# Designing a nanobody against a thioredoxin domain's strand and helix

The target is a thioredoxin domain-containing protein from the bacterium Neptunomonas, and the sequence used here may be one domain of a larger protein. Thioredoxin-like domains are compact folds, many of which use a pair of cysteines for redox chemistry.

Target sequence: MSKNQTICDDQSLGLAVSKGAHLVMFGAERCGVCKVIWPQLLAALDERWPSLKLHYIDCEKHQENCAQQGVYSLPVVRLYFDGRLYLEKIQVFSLGPFISDISKLCEQYSVQNEG

The binder is a nanobody, a single antibody domain that mostly touches its target through three loops, CDR1, CDR2 and CDR3. Residues are numbered sequentially along each chain as shown.

Starting nanobody: QVQLVESGGGLVQAGDSLRLSCAASGRTSRLLVMAWFRQAPGKEREFVAAIHLILDDTYYADSVRGRFTISKDNAKNTVNLRMNSLKSEDTAIYYCAAAEQYGESQIQRPSSYDYWGQGTQVTVSS

Computed backbone of the complex, before any changes:
């Protein structure tokens, strides 16, 4: 478990991501791709971006929350800054380029907030 | 808050090329995506192409892939649509659109865009 990881089970996601930088993965225990991707995202991002909060939502446990977020297939990974969606990947995607895009957006976000 | 102004439309022959431009002005710092849509008479507005303004990722409708190219000019807050190998089916009003949020599943939906231009006519004669 990384220091920035959050396992969300009882909080509205919209409120959770309204301020700051958040990566949210929608997954499930039966999702084999999810079990491969999530540890790799944690390993790539947690120490590099300590202000980026990493959330995992189990859509088998939280079916209503995932449906409210428009998530109907897994995995879905979303990046939010101050409640605004900046990047989304669904089901099948190349992890390396995705991590690179996250890093570019986090770099830009940190520069804007230093001001 | 944001104004979008398209230019570059006109009448061309099948097989010709044309370049459209969309200039954004106003409070543009929150824009994440700019896109082109088109609407032929009697049809619904359809997605053509989009670009992520930070990552430079591009997206194309299947009907234009390989023929159209979207690009941006950071210094001018403009996006361009280079349209090659034009066909009569490409005849439409072309609209520039912009959004303050990005979602891969939503980029082709007109309802996902916050700002729209007035459109520019492209007519391709055979």
């Amino acid at each position: 478990m990384s220091k920035n990881q959050t396992i969300c089970d009882d909080q509205s996601l919209g409120l959770a991501v309204s301020k700051g930088a958040h990566l949210v993965m929608f997954g499930a225990e039966r999702c084999g791709v999810c079990k491969v991707i999530w540890p790799q995202l944690l390993a790539a991002l947690d120490e590099r971006w300590p202000s980026l909060k990493l959330h995992y939502i189990d859509c088998e446990k939280h079916q209503e929350n995932c449906a409210q977020q428009g998530v109907y297939s897994l995995p879905v990974v979303r990046l939010y800054f101050d409640g605004r969606l900046y990047l989304e990947k669904i089901q099948v995607f190349s992890l390396g380029p995705f991590i690179s895009d996250i890093s570019k957006l986090c770099e830009q976000y940190s520069v804007q907030n230093e001001g | 808050q944001v104004q979008l102004v398209e230019s570059g439309g006109g009448l061309v022959q099948a097989g010709d090329s044309l370049r459209l431009s969309c200039a954004a002005s106003g409070r543009t710092s929150r824009l994440l995506v700019m896109a082109w849509f088109r609407q032929a008479p009697g049809k619904e507005r359809e997605f053509v192409a989009a670009i992520h303004l930070i990552l430079d990722d591009t997206y194309y409708a299947d009907s234009v892939r390989g023929r159209f190219t979207i690009s941006k000019d950071n210094a001018k807050n403009t996006v361009n649509l280079r349209m090659n190998s034009l066909k009569s089916e490409d005849t439409a009003i072309y609209y520039c659109a912009a959004a303050e949020q990005y979602g891969e599943s939503q980029i082709q939906r007109p309802s996902s865009y916050d700002y729209w231009g007035q459109g520019t006519q492209v007519t391709v004669s055979s």

The site has two parts. One is a strand segment, R84 to I90, which mixes greasy residues (L85, Y86, L87, I90) with charged ones (R84, E88, K89). The other is a helix offering D101, K104, L105 and Q108. In the starting model, CDR3 runs along the strand, CDR2 reaches the helix and Y86, and CDR1 touches R84 and Y86.

Everything said here about structure and binding is computed, not measured in a laboratory. Each design below changes the current lead, which at first is the starting nanobody.

## 1. R30D/G103H/E104D

In CDR1, R30 hydrogen-bonds to the target's R84 through its backbone, with two positive charges close together. In CDR3, G103 lightly touches L85 and E88, while E104 makes a backbone hydrogen bond to E88 and a salt bridge with K89.

Following R30D/G103H/E104D, this binder is predicted to bind the target more weakly, so the lead stays. D30 gains a salt bridge with R84 and H103 rests against L85, but D104 keeps only its backbone bond. Aspartate's shorter side chain may cost the link to K89.

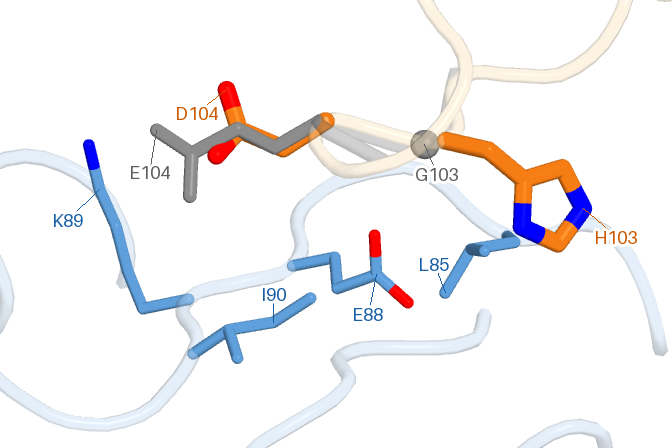
Close-up of G103H and E104D near target residues L85, E88, K89 and I90, with old side chains in gray, new ones in orange and the target in blue. Here and below, any dashes link polar atoms that lie close in one sampled model; the description keeps to bonds found in a majority of the models.

## 2. L55T/D56L/Q101N

L55 in CDR2 nestles against D101, K104 and L105 on the target helix. Its neighbor D56 has slight contact with K104, and Q101 in CDR3 lies against R84.

With L55T/D56L/Q101N, this binder is predicted to grip the target much worse, and the lead is unchanged. The model gives no reliable placement, so new contacts can't be read. One plausible factor is that threonine is smaller and more polar than the leucine it replaces beside L105.

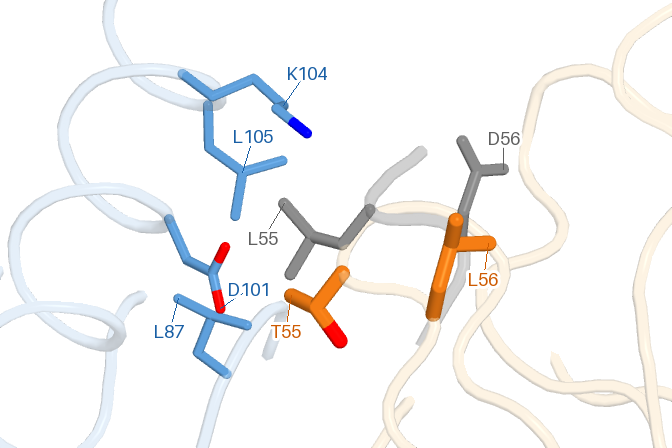
Close-up of L55T and D56L with target residues L87, D101, K104 and L105.

## 3. H52W/G103F/S105K

The side chain of H52, in CDR2, hydrogen-bonds to the backbone of Y86. G103 is a small residue beside L85 and E88. S105 bonds to E88 twice over, through its backbone and its side chain.

Versus the current lead, the H52W/G103F/S105K variant is probably a much weaker binder, by prediction, and is set aside. Its pose is too uncertain to show what replaces the old contacts. Three bulkier side chains arrive at once, and crowding is a possible cause.

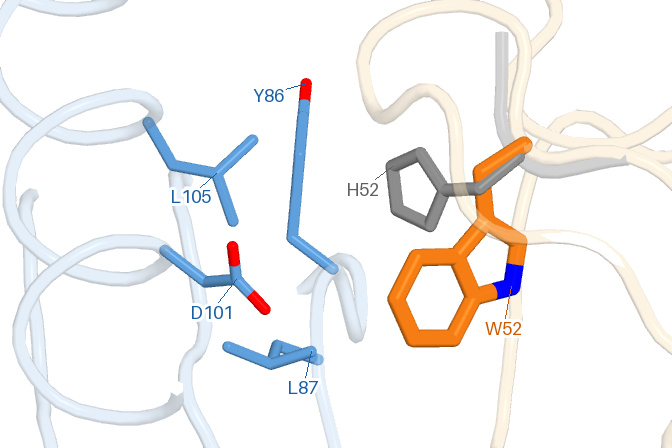
Close-up of H52W, with the variant laid onto the earlier design's pose, near target residues Y86, L87, D101 and L105.

## 4. Y102L/G103S/S105H

Y102 sits mid-CDR3. It pairs backbone to backbone with L85, and its ring covers Y86 and L87. G103 and S105 still have the contacts described above.

Y102L/G103S/S105H is likely, relative to the lead, detrimental to binding the target, according to the model. The lead stays. S103 gains a hydrogen bond to E88, and H105 keeps both of its bonds there while also meeting I90. L102 keeps the backbone pairing but loses the contact with Y86 and L87, so the missing aromatic ring may outweigh the gains.

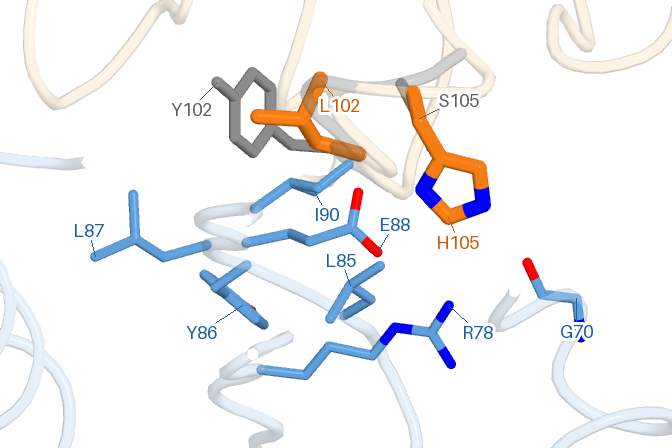
Close-up of Y102L and S105H near target residues G70, R78, L85, Y86, L87, E88 and I90.

## 5. I54F/L55I

These neighbors in CDR2 face the helix. I54 touches Y86, L105 and Q108, and L55 touches D101, K104 and L105.

Following I54F/L55I, this binder is expected to bind the target more weakly, and the mutations are not kept. F54 now meets only L105, and I55 loses K104, although nearby D57 gains a salt bridge with K89. Both new residues are greasy, so the difference probably lies in size and shape rather than polarity.

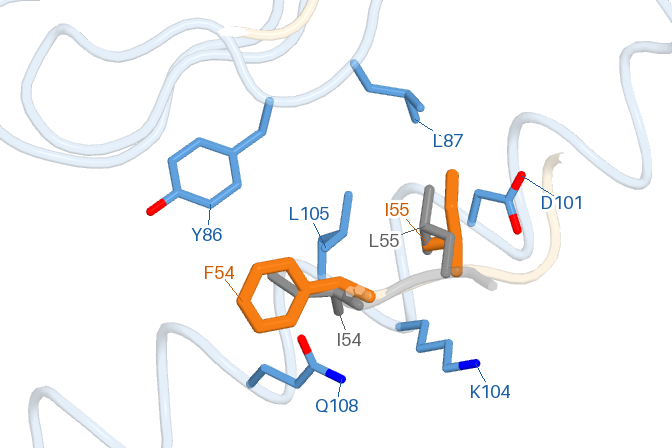
Close-up of I54F and L55I with target residues Y86, L87, D101, K104, L105 and Q108.

## 6. Y102F/G103S/Q108R

Y102 has its backbone pairing with L85 and its ring against Y86 and L87. G103 has only light contact with the strand. Q108, later in CDR3, has no lasting contact with the target.

With Y102F/G103S/Q108R, this binder is predicted to grip the target better. All three mutations carry forward in the new lead. F102 keeps every contact Y102 had, S103 adds a hydrogen bond to E88, and R108 still touches nothing steadily. The extra polar contact at E88 may help, though the three changes are not separated.

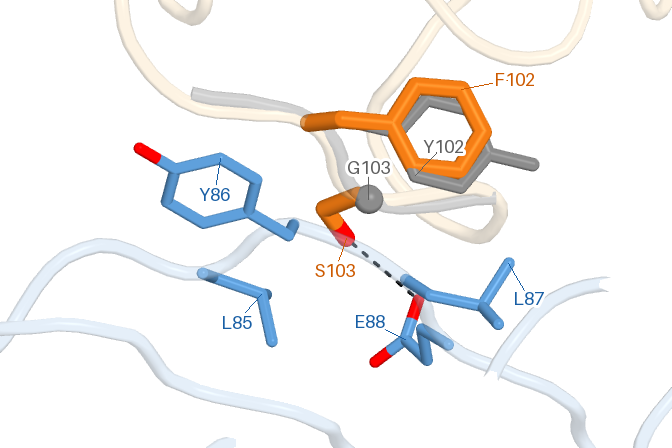
Close-up of Y102F and G103S near target residues L85, Y86, L87 and E88.

## 7. L32R/E104S

L32 in CDR1 rests on Y86. E104 holds E88 by its backbone and K89 by a salt bridge.

Versus the current lead, the L32R/E104S variant is probably a far weaker binder, by prediction, and the lead remains. No trustworthy pose emerges. Serine has no charge with which to pair with K89, and arginine swaps a greasy contact for a charged one; either could contribute.

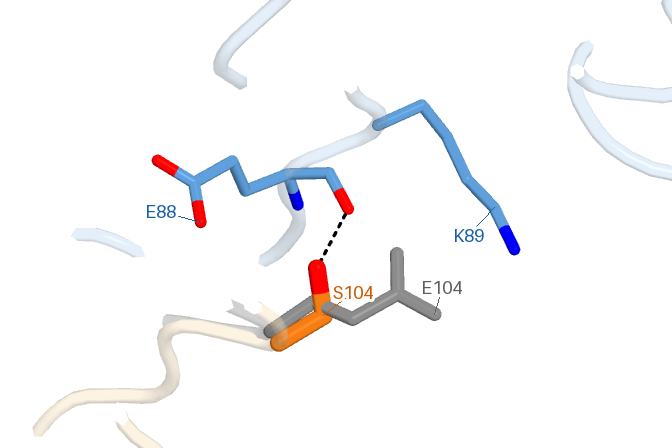
Close-up of E104S beside target residues E88 and K89.

## 8. F102P/S103L/E104Q

Three consecutive CDR3 residues change. F102 pairs with L85 and covers Y86 and L87, S103 hydrogen-bonds to E88, and E104 binds both E88 and K89.

F102P/S103L/E104Q is likely, relative to the lead, strongly detrimental to binding the target, the model suggests. The lead holds. P102 still lies against L85, Y86 and L87 but loses the backbone pairing, L103 makes no steady contact, and Q104 only rests against E88. Bonds from H52 and S105 vanish too, as does Q101's contact with R84. Proline is poorly suited to backbone hydrogen bonding, which may be part of the loss.

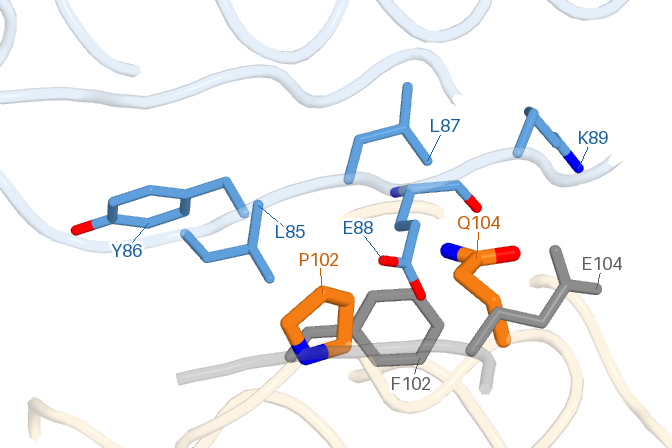
Close-up of F102P and E104Q with target residues L85, Y86, L87, E88 and K89.

## 9. F102I/E104Q/S105G

The same stretch of CDR3 is altered, with F102 and E104 in their usual roles and S105 bonding to E88 through both backbone and side chain.

Following F102I/E104Q/S105G, this binder is predicted to bind the target much more weakly, and the lead stays. All three positions keep their backbone bonds, but the side-chain contacts with Y86, L87, K89 and E88 go. Q101 shifts from R84 to L85, bonding to its backbone. Backbone pairing alone seems not to be enough.

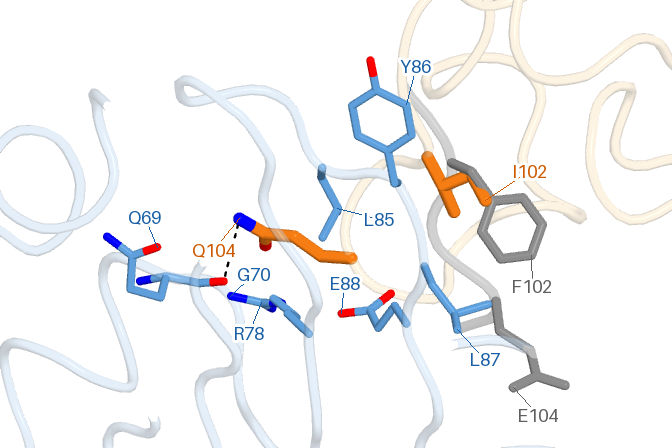
Close-up of F102I and E104Q, with the old binder laid onto the new pose, near target residues Q69, G70, R78, L85, Y86, L87 and E88.

## 10. I54T/E100L

In the lead, I54 touches Y86, L105 and Q108, and its backbone bonds to K104. E100, at the start of the CDR3 contact region, makes a backbone hydrogen bond to R84.

With I54T/E100L, this binder is predicted to grip the target far worse, so neither mutation is kept. L100 retains the bond to R84. T54 still meets L105 and gains a hydrogen bond to Q108, but loses Y86 and K104. Threonine's more polar side chain may suit this greasy patch less well.

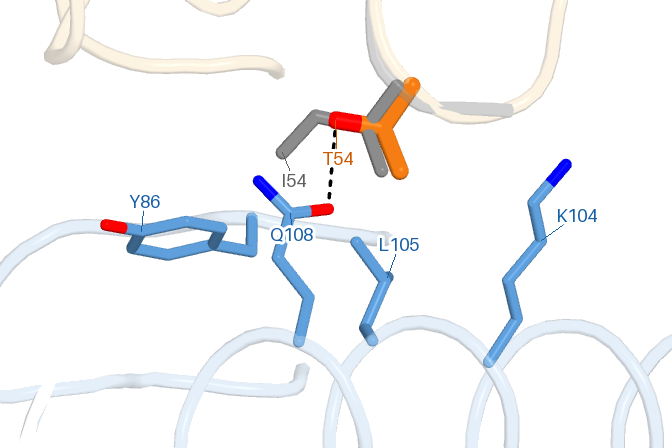
Close-up of I54T with target residues Y86, K104, L105 and Q108.

## 11. I107L/S112A

Both residues belong to the later part of CDR3, and neither has a steady contact with the target.

Versus the current lead, the I107L/S112A variant is probably the stronger binder, by prediction, and becomes the new lead with both mutations. L107 and A112 still don't touch the target. Elsewhere, Q101 gains a hydrogen bond to the backbone of L85, while F102 loses its contact with L87. These mixed changes don't clearly explain the result.

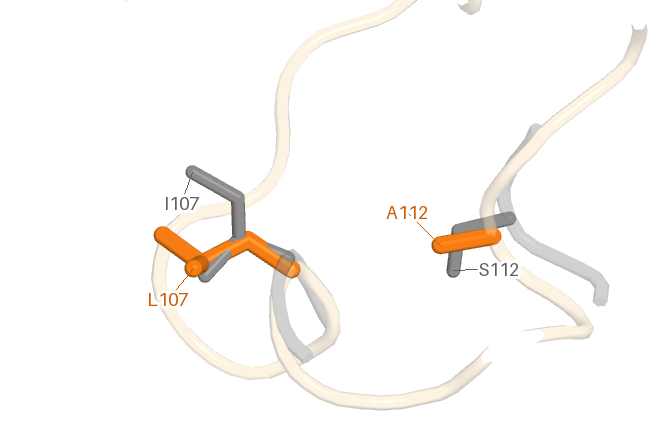
Close-up of I107L and S112A, with no target residue close enough to be drawn.

## 12. F102P

This design changes one residue. In the lead, F102 pairs backbone to backbone with L85 and its ring sits on Y86.

F102P alone is likely, relative to the lead, highly detrimental to binding the target, on the model's evidence. The lead is unchanged. P102 touches L85 and Y86 but has no backbone bond, and Q101 loses its bond to L85. With nothing else mutated, the predicted loss belongs to this swap, which removes both an aromatic ring and a backbone pairing.

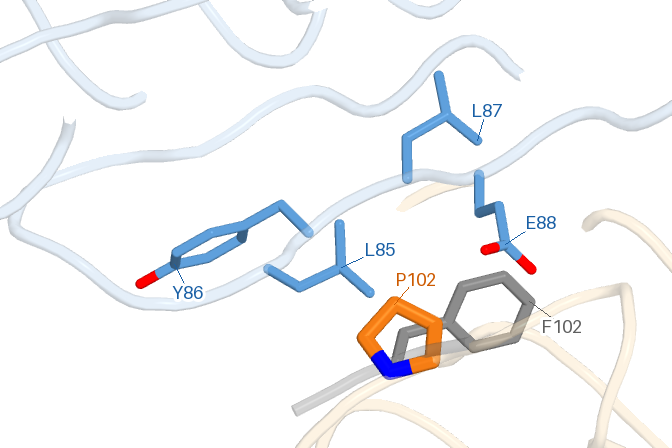
Close-up of F102P near target residues L85, Y86, L87 and E88.

## 13. Q101T/F102K/S105T

Q101 lies against R84 and bonds to the backbone of L85. F102 has its pairing with L85 and its contact with Y86. S105 bonds to E88 and also touches I90.

Following Q101T/F102K/S105T, this binder is expected to bind the target much more weakly, and the lead stays. The new contacts can't be judged, because the modelled pose is unreliable. Putting a charged lysine where a greasy ring met Y86 is a likely problem, but the other two changes may matter as well.

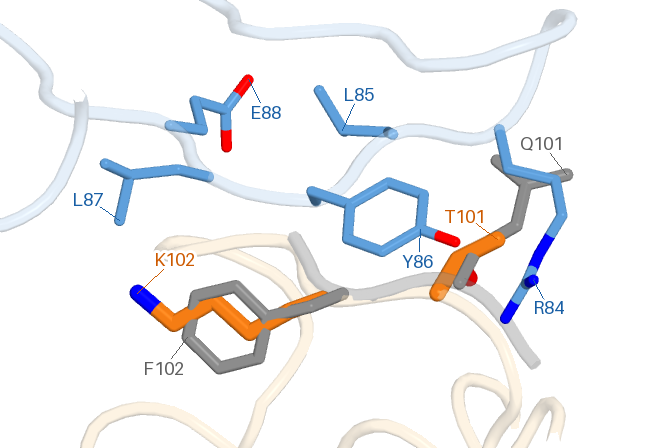
Close-up of Q101T and F102K with target residues R84, L85, Y86, L87 and E88.

## 14. S103Y/S105R

Both serines hydrogen-bond to E88, S103 once and S105 through both backbone and side chain. S105 also touches I90.

With S103Y/S105R, this binder is predicted to grip the target far worse, and the lead holds. Y103 rests on L85 and R105 on I90, but every bond these two positions made to E88 is gone, along with Q101's bond to L85. Larger side chains may not fit where small polar ones did.

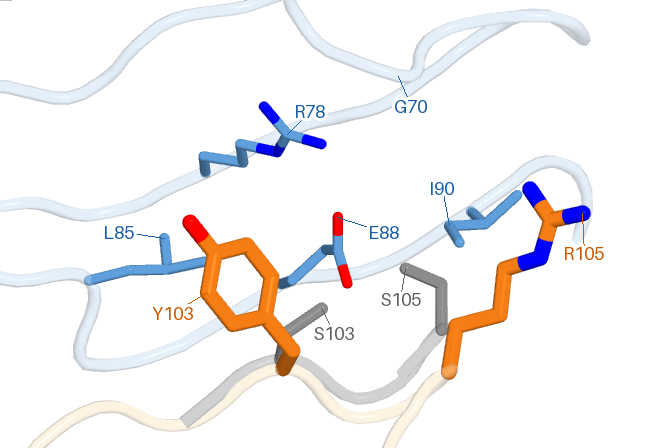
Close-up of S103Y and S105R near target residues G70, R78, L85, E88 and I90.

## 15. D56N

D56 is in CDR2, between residues that do touch the helix, but has no steady contact of its own in the lead.

Versus the current lead, the D56N variant is probably an equally good binder, by prediction, and the lead keeps D56. N56 makes no steady contact either, which fits a position where losing a charge changes little.

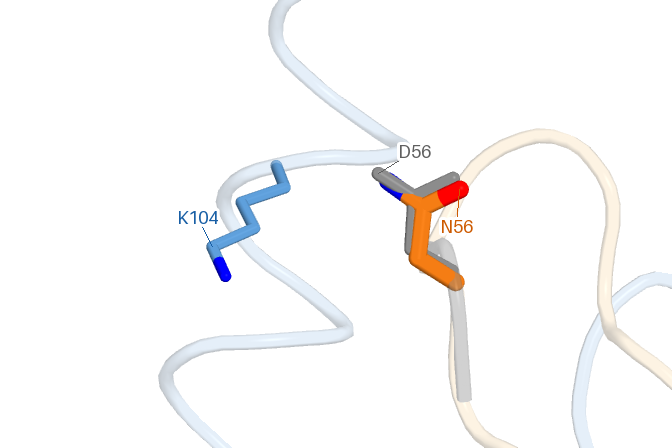
Close-up of D56N with target residue K104.

## 16. L32D/E100V/S103P

L32 rests on Y86, E100 bonds to R84 through its backbone, and S103 hydrogen-bonds to E88.

L32D/E100V/S103P is likely, relative to the lead, severely detrimental to binding the target, the model indicates. The lead remains. The pose is again too unsure to list contacts. A charged aspartate is a poor replacement for leucine against Y86, and proline can't supply serine's side-chain bond, though the shares can't be divided.

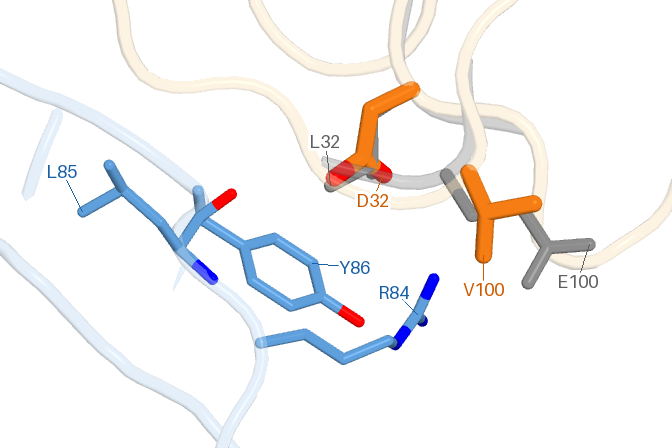
Close-up of L32D and E100V, with the variant laid onto the earlier design's pose, near target residues R84, L85 and Y86.

## 17. D57H

D57 closes the CDR2 contact region, where its negative charge sits near that of D101 on the target helix.

Following D57H, this binder is predicted to bind the target more strongly, and it becomes the lead. H57 hydrogen-bonds to D101 and rests against it. Replacing a like-charge clash with a polar contact probably accounts for the gain, as this is the only mutation.

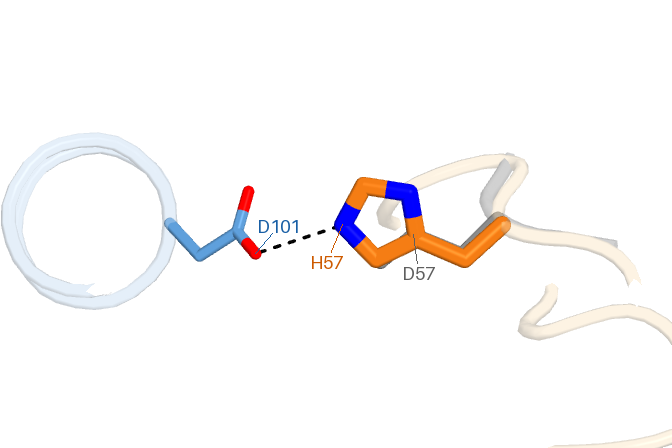
Close-up of D57H beside target residue D101.

## The final design

The overall best is this last lead, which differs from the starting nanobody by D57H, Y102F, G103S, I107L, Q108R and S112A. It is predicted to bind far more strongly than the start, with a confidently modelled interface.

Final nanobody: QVQLVESGGGLVQAGDSLRLSCAASGRTSRLLVMAWFRQAPGKEREFVAAIHLILDHTYYADSVRGRFTISKDNAKNTVNLRMNSLKSEDTAIYYCAAAEQFSESQLRRPSAYDYWGQGTQVTVSS

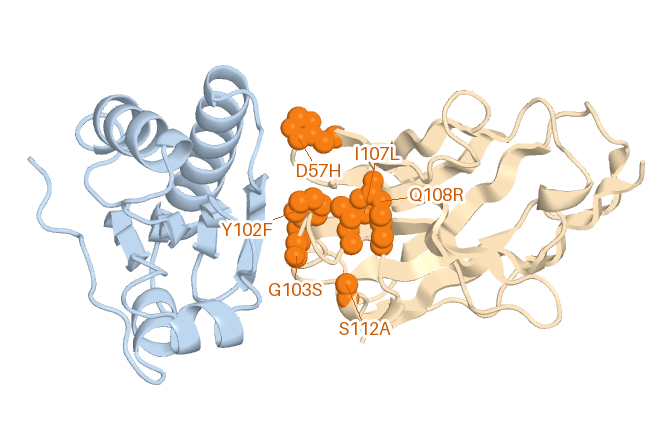
The whole final complex, with the target in pale blue, the binder in pale orange and the side chains that differ from the start as orange spheres.

## What this target wants from a binder

The predictions favor a CDR3 that runs along the strand with an aromatic residue at 102. Tyrosine and phenylalanine both serve there, while leucine, isoleucine, lysine and proline all appear in weaker designs, and proline is damaging on its own. Next to it, small polar serines at 103 and 105 suit E88, and glutamate at 104 suits K89. Every replacement tried at 104 or 105 came in a weaker design, though always with other mutations.

Facing Y86 and the helix, the predictions favor greasy residues: leucine at 32, isoleucine at 54 and leucine at 55. Polar or charged substitutes there did poorly, and so did the reshaped greasy pair I54F/L55I, again never tested singly. At 57, the clearest advice is to avoid a negative charge facing D101 and to use histidine. Position 56 tolerates asparagine. Finally, I107L/S112A is a reminder that residues away from the interface can matter in the predictions even when the contacts don't say why.